# Editing a nanobody against a Death-on-curing family protein

The target is a Death-on-curing family protein from the Terrabacteria group. Its binding site is mostly helical, with a hydrophobic patch bordered by polar and acidic side chains, a short strand and some loops.

Target sequence: MEFPTLSDVLSIHRLIVAETGGQSGLRDQGLLESALKAAENRHYYEEADVIACAATYAYHLCMAHAFIDGNKRVAAAVSETFLLINGWQLRMENVALVDMFLKIADGALLRDAIEEAFRHHAVAIGG

Starting nanobody: QVQLVESGGGLVQAGGSLRLSCAASRRGYIVVYIAWFRQAPGKEREFVAKIGFFFGGITYGDSVKGRFTISRDKGKNTVYLQMDSLKPEDTAVYYCAAGFLELGLTERDEDLYWGQGTQVTVSS

Computed backbone of the complex, before any changes:
Amino acid sequence: MEFPTLSDVLSIHRLIVAETGGQSGLRDQGLLESALKAAENRHYYEEADVIACAATYAYHLCMAHAFIDGNKRVAAAVSETFLLINGWQLRMENVALVDMFLKIADGALLRDAIEEAFRHHAVAIGG
Amino acid sequence: QVQLVESGGGLVQAGGSLRLSCAASRRGYIVVYIAWFRQAPGKEREFVAKIGFFFGGITYGDSVKGRFTISRDKGKNTVYLQMDSLKPEDTAVYYCAAGFLELGLTERDEDLYWGQGTQVTVSS
């Protein structure tokens, strides 16, 4: 299972801000590092699969508020990229995906519910 | 509009080499992953190699390990598949698949796109 580093996530954030606008900047590196470790630790200690780890990234990156702007977009981008790299395609309409991340940010959607949604919509690449 | 262009296929004798290329772009999206698959007549599509653009590194299918090398140009969305020590069983149509990520979250029907394929024929 392939995991993003801090540097990888910072690179994705820079591309998001360059493409869509918003203020660049990392408000709290410690919060970002903690969010990244949450998913990796679930795999290592709880034997979490790719889908569970993707949901953990989505939740913790979105809730961490580690960046000045683009936190929801980073959470979506990192979780989707993680799924693709690890053999899963997320077949989810963009309106539904945006609504999901809005609910995560509001505290209305928790990690287990995100995981259920990802399991419902994820398809193995090639099948 | 998605652009995904494969090139470099052809006819080669067993033991020879070919180099495939895949150039991928999509307005409003970035490429996060490129993979090669192949399909011989009457067979299922087979994974050949993949490369992640941000993380995920390089992975090869077991049948091509040690003979094929995937690489990319730094800062570009072009990926190469160097195929060495080719065998007749490598004869197939080779497809590039590109994983795209929409940065704006505005429209997304599909995040994986397939090229039209390039024929590789390895003669005995």

Both chains are numbered sequentially, without an antibody numbering scheme. Nothing here is measured in the lab: the structures and the effect of every edit are computed.

At the start, the nanobody's CDR1 and CDR2 lie against the target's hydrophobic patch, around Ile12, Leu15 and Ile85, while CDR3 reaches across Glu80 to Asn94. Each candidate is built on, and compared with, the best design so far, the working design.

## G56L

G56L, in CDR2, scores far below the starting design. The binder's Gly56 only grazes target Glu2 and Ile85, and with leucine there the complex cannot be modelled reliably. The loop may lack room for a side chain, or need a backbone conformation that favors glycine.

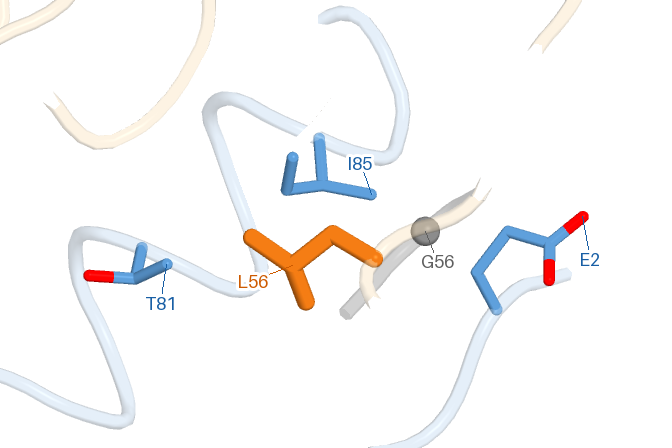
G56L, laid onto the earlier pose near target Glu2, Thr81 and Ile85, with the old side chain gray, the new one orange and target residues blue. Each close-up shows one of several predicted models, with close polar atoms joined by dashes; some don't hold up in repeat predictions, and the text doesn't count them.

## G99D

G99D, in CDR3, ranks lower. The binder's Gly99 has no consistent contact with the target, and the aspartate version has no trustworthy placement, so contacts cannot explain the loss. A charge at the base of the loop might disturb its shape.

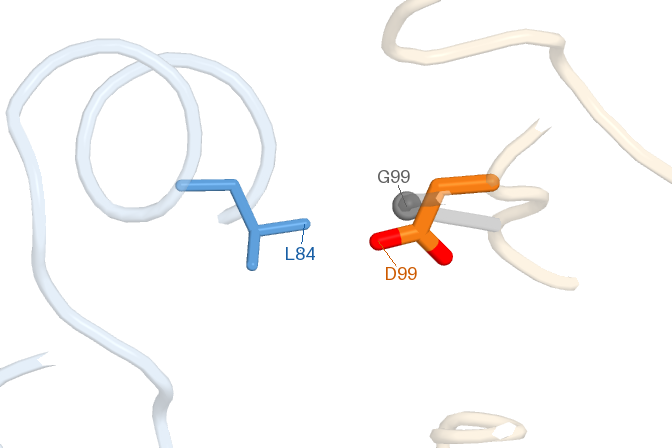
G99D shown with target Leu84.

## T106R

T106R is expected to enhance affinity. The binder's Thr106, in CDR3, hydrogen-bonds through its backbone to target Asn94. Arginine keeps that bond and adds a salt bridge to target Glu19, so a long, positive side chain plausibly suits this acidic rim. Elsewhere, binder Arg108 gains packing against target Leu97, and framework Trp114 against target Gly126. T106R enters the working design.

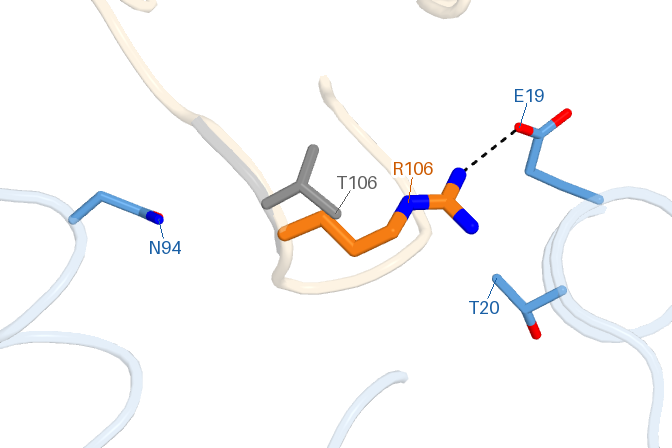
T106R with target Glu19, Thr20 and Asn94.

## L105H

With L105H, the candidate scores below the working design. The binder's Leu105, in CDR3, rests on target Ala76 and Leu97, whereas histidine merely brushes target Asn94. The polar ring seems a poor substitute on that nonpolar surface. CDR1 gains some packing, but binder Tyr33 and Phe37 both lose target Ile125.

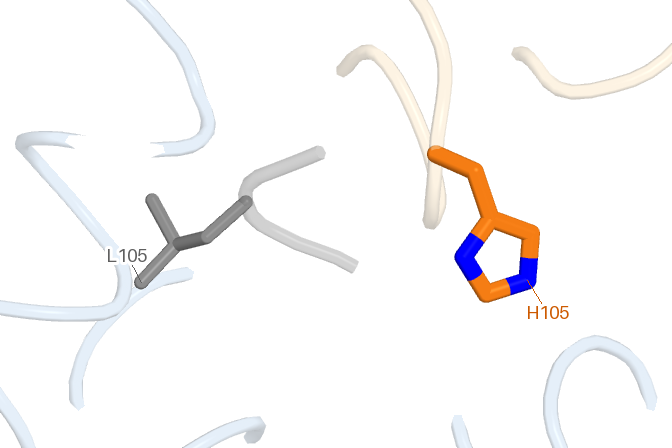
L105H, with the old binder laid onto the new pose and no target residue near enough to draw.

## L112P

L112P is expected to reduce affinity. The binder's Leu112, late in CDR3, lies against target Gln89 and Ile125, and proline keeps only Ile125. Other contacts shift too, including the loss of a salt bridge from binder Glu110 to target Arg91. Proline's shorter reach and constrained backbone could both contribute.

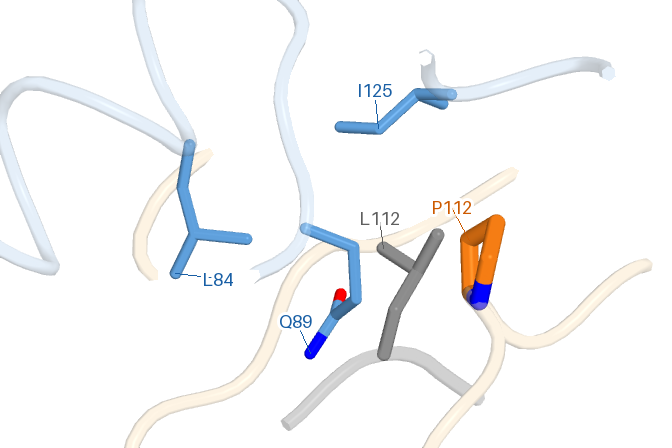
L112P with target Leu84, Gln89 and Ile125.

## L101G

L101G ranks far lower than the working design. The binder's Leu101, in CDR3, sits against target Ala77 and Glu80, and the glycine version yields no dependable complex. Removing the side chain presumably gives up that packing and loosens the loop.

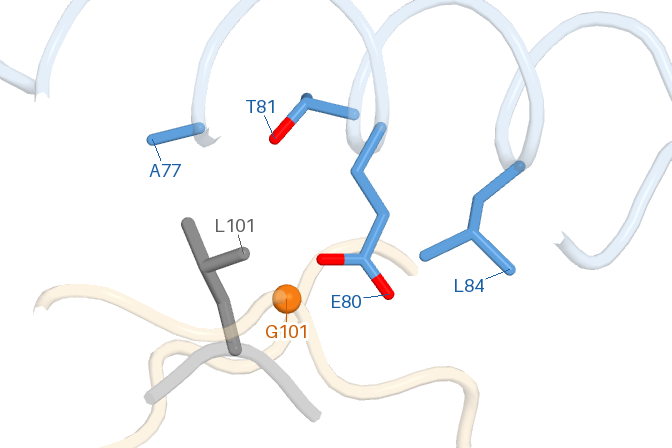
L101G with target Ala77, Glu80, Thr81 and Leu84.

## G52V

A large drop in predicted affinity follows G52V. The binder's Gly52, in CDR2, makes only glancing contact with target Ile85, and with valine the binder's position becomes uncertain. A branched side chain may crowd either the loop or the target.

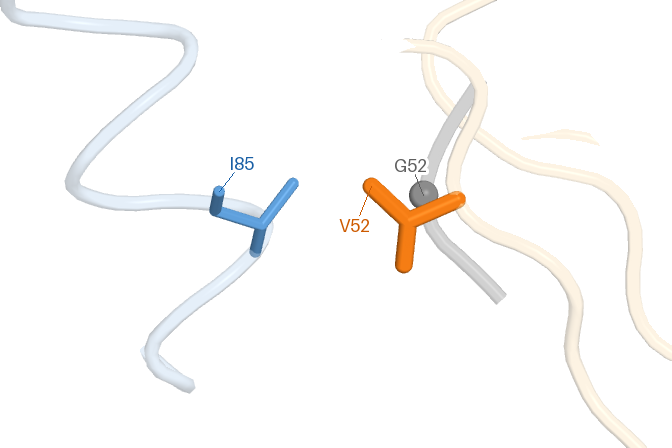
G52V beside target Ile85.

## F54D

F54D scores far below the working design. The binder's Phe54, in CDR2, covers target Ile12 and Leu15, while the aspartate version cannot be placed with confidence. The likely cause is that a small, charged group replaces an aromatic ring on a hydrophobic surface, where shedding water is costly for a carboxylate.

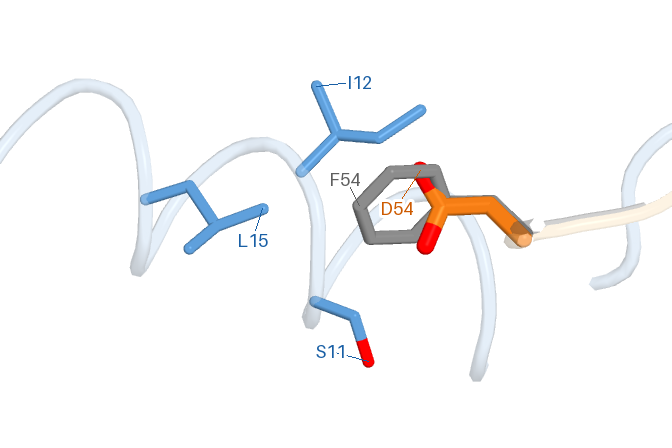
F54D with target Ser11, Ile12 and Leu15.

## G56R/R108K

Together, G56R/R108K are expected to reduce affinity sharply. The binder's Arg108, in CDR3, forms a salt bridge with target Glu80 and hydrogen bonds to the backbone of target Leu90 and Met92. Lysine retains the charge but offers fewer hydrogen-bonding options. However, no reliable complex emerges, and replacing binder Gly56 with leucine was already very costly, so the loss cannot be assigned to lysine.

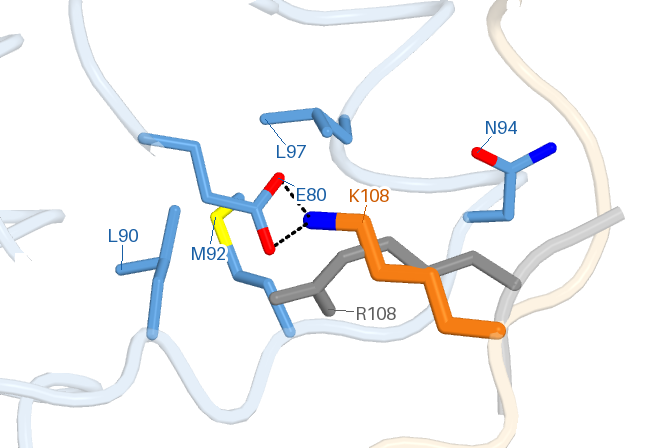
R108K with target Glu80, Leu90, Met92, Asn94 and Leu97.

## F55W/R108F

The F55W/R108F candidate ranks far lower. The binder's Phe55, in CDR2, nestles among target Phe3, Pro4, Thr81, Phe82 and Ile85, where tryptophan may be too large. Phenylalanine at binder position 108 cannot make arginine's salt bridge or side-chain hydrogen bonds. The binding mode is left unresolved, and either edit could be responsible.

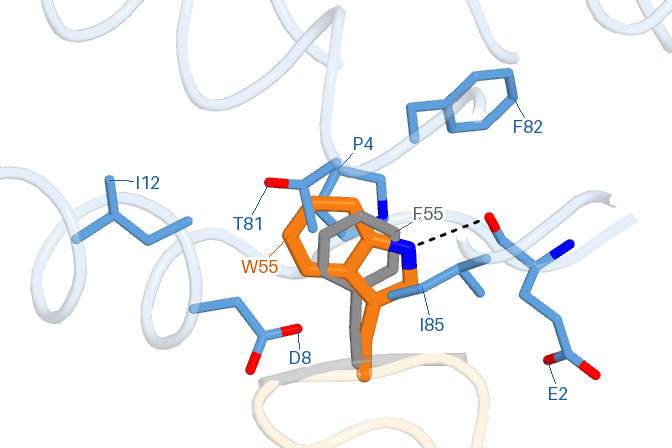
F55W with target Pro4, Asp8, Ile12, Thr81, Phe82 and Ile85.

## G104L

G104L, in CDR3, scores well below the working design, a large loss. The binder's Gly104 skims target Thr20 and Arg73, and leucine leaves no convincing arrangement of the two chains. As in CDR2, a glycine with little contact may be preserving a tight turn or a close approach.

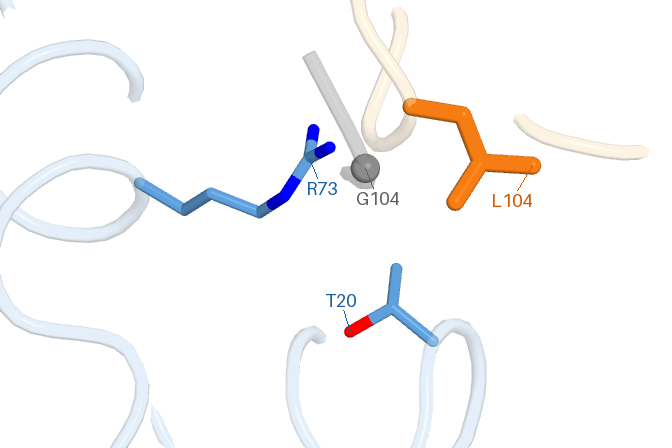
G104L with target Thr20 and Arg73.

## L101P

L101P ranks higher than the working design. Proline keeps the binder's packing against target Ala77 and Glu80, and neighboring binder Glu102 gains a backbone hydrogen bond to that glutamate. Some contacts go, including those of binder Leu103 with target Leu15 and Glu19. Given the glycine result, this position seems to need a nonpolar side chain, and proline may also hold CDR3 in a useful shape. L101P is carried forward alongside T106R.

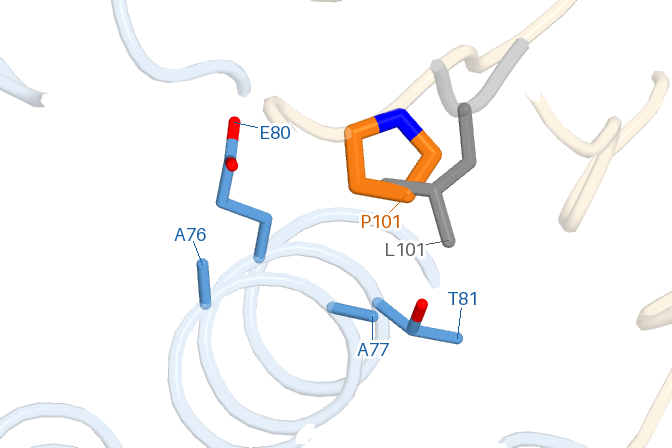
L101P with target Ala76, Ala77, Glu80 and Thr81.

## Y33R/L112P

Y33R/L112P is expected to reduce affinity greatly. The binder's Tyr33, in CDR1, lies against target Leu84, Ile85 and Ile125. Arginine keeps the first two and hydrogen-bonds to the Leu84 backbone, but loses Ile125. At binder position 112, proline exchanges leucine's packing on target Leu84, Gln89 and Ile125 for a faint contact with Gln89. Both positions thus release Ile125, a plausible cause, though L112P was already unfavorable alone and arginine's share is unknown.

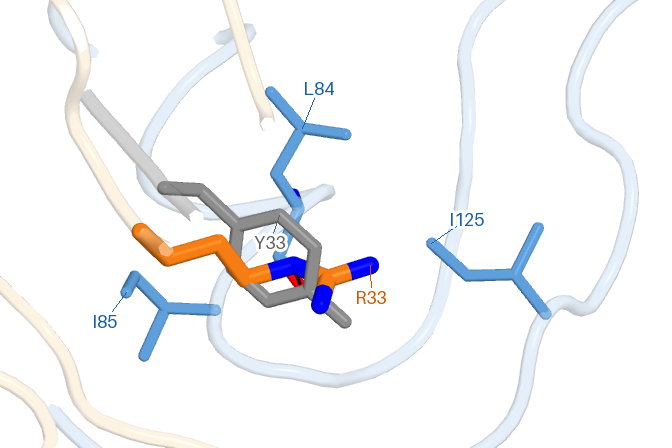
Y33R with target Leu84, Ile85 and Ile125.

## G28S/Y33F

The CDR1 pair G28S/Y33F scores far below the working design. Serine at binder position 28 is, like glycine, only marginally in contact with target Glu19. Phenylalanine at binder position 33 retains target Leu84 and Ile85 but loses Ile125, and binder Glu102 lets go of target Asn94 and Val98. The previous candidate shares those losses, which is suggestive, but neither edit is tested alone.

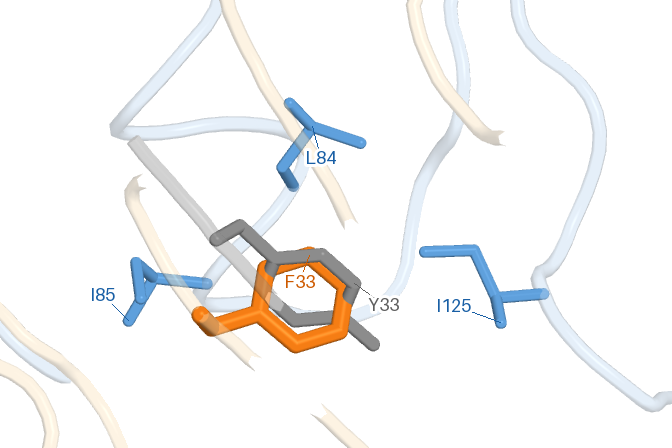
Y33F with target Leu84, Ile85 and Ile125.

## D109G/D111T

D109G/D111T, in CDR3, is expected to enhance affinity greatly. The binder's Asp109 only skirts the target's Met92 to Asn94 loop, whereas glycine uses its backbone to hydrogen-bond with target Glu93 and the backbone of Asn94. The binder's Asp111 sits close to the like-charged target Glu80, and threonine removes that pairing while making only light contacts. A closer backbone fit and less repulsion are both reasonable explanations, and their shares cannot be separated. Both edits join the working design.

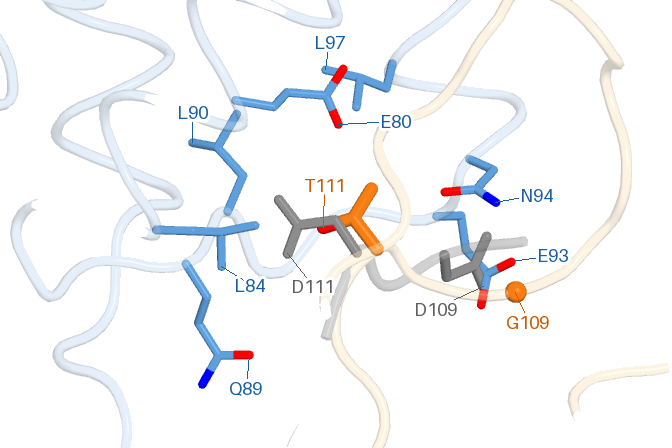
D109G and D111T with target Glu80, Leu90, Glu93, Asn94 and Leu97.

## The final design

The best design carries L101P/T106R/D109G/D111T, all in CDR3. It ranks far higher than the start, and its interface is predicted with confidence.

Final sequence: QVQLVESGGGLVQAGGSLRLSCAASRRGYIVVYIAWFRQAPGKEREFVAKIGFFFGGITYGDSVKGRFTISRDKGKNTVYLQMDSLKPEDTAVYYCAAGFPELGLRERGETLYWGQGTQVTVSS

CDR3's contacts have shifted along the way. Binder Arg106 now pairs with target Asp99 instead of Glu19, and binder Leu105 and Arg108 are no longer among the main contacts.

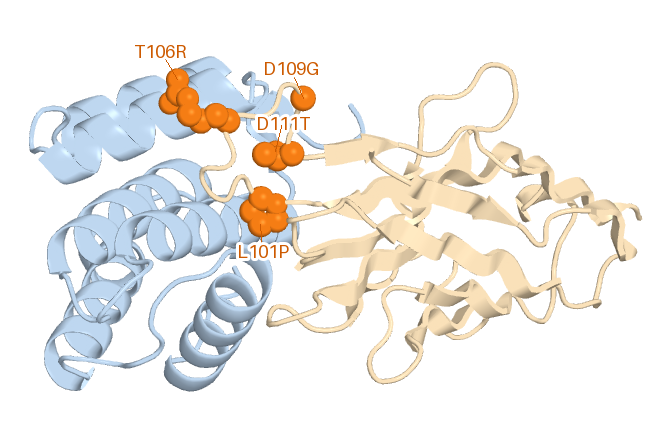
The final complex, with the target pale blue, the binder pale orange and side chains that differ from the start as orange spheres.

## What this target wants from a binder

The predictions favor aromatic cover for the hydrophobic patch: binder Phe54 on target Ile12 and Leu15, and binder Phe55 among target Phe3, Phe82 and Ile85. Binder Tyr33 and Leu112 cover target Leu84 and Ile125, with framework Phe37 and Trp114 also meeting Ile125.

In CDR3, they favor proline at 101 against target Ala77 and Glu80, leucine over histidine at 105, and arginine at 106 within reach of the acidic rim. Glycine at 109 and neutral threonine at 111 are favored as a pair, with binder Gly109 and Glu102 both hydrogen-bonding to target Asn94.

They disfavor larger residues at binder glycines 52, 56, 99 and 104, aspartate at 54, glycine at 101 and proline at 112. A binder carboxylate beside target Glu80 is probably also best avoided. The evidence on binder positions 28, 33, 55 and 108 is less certain, because they change only in paired edits.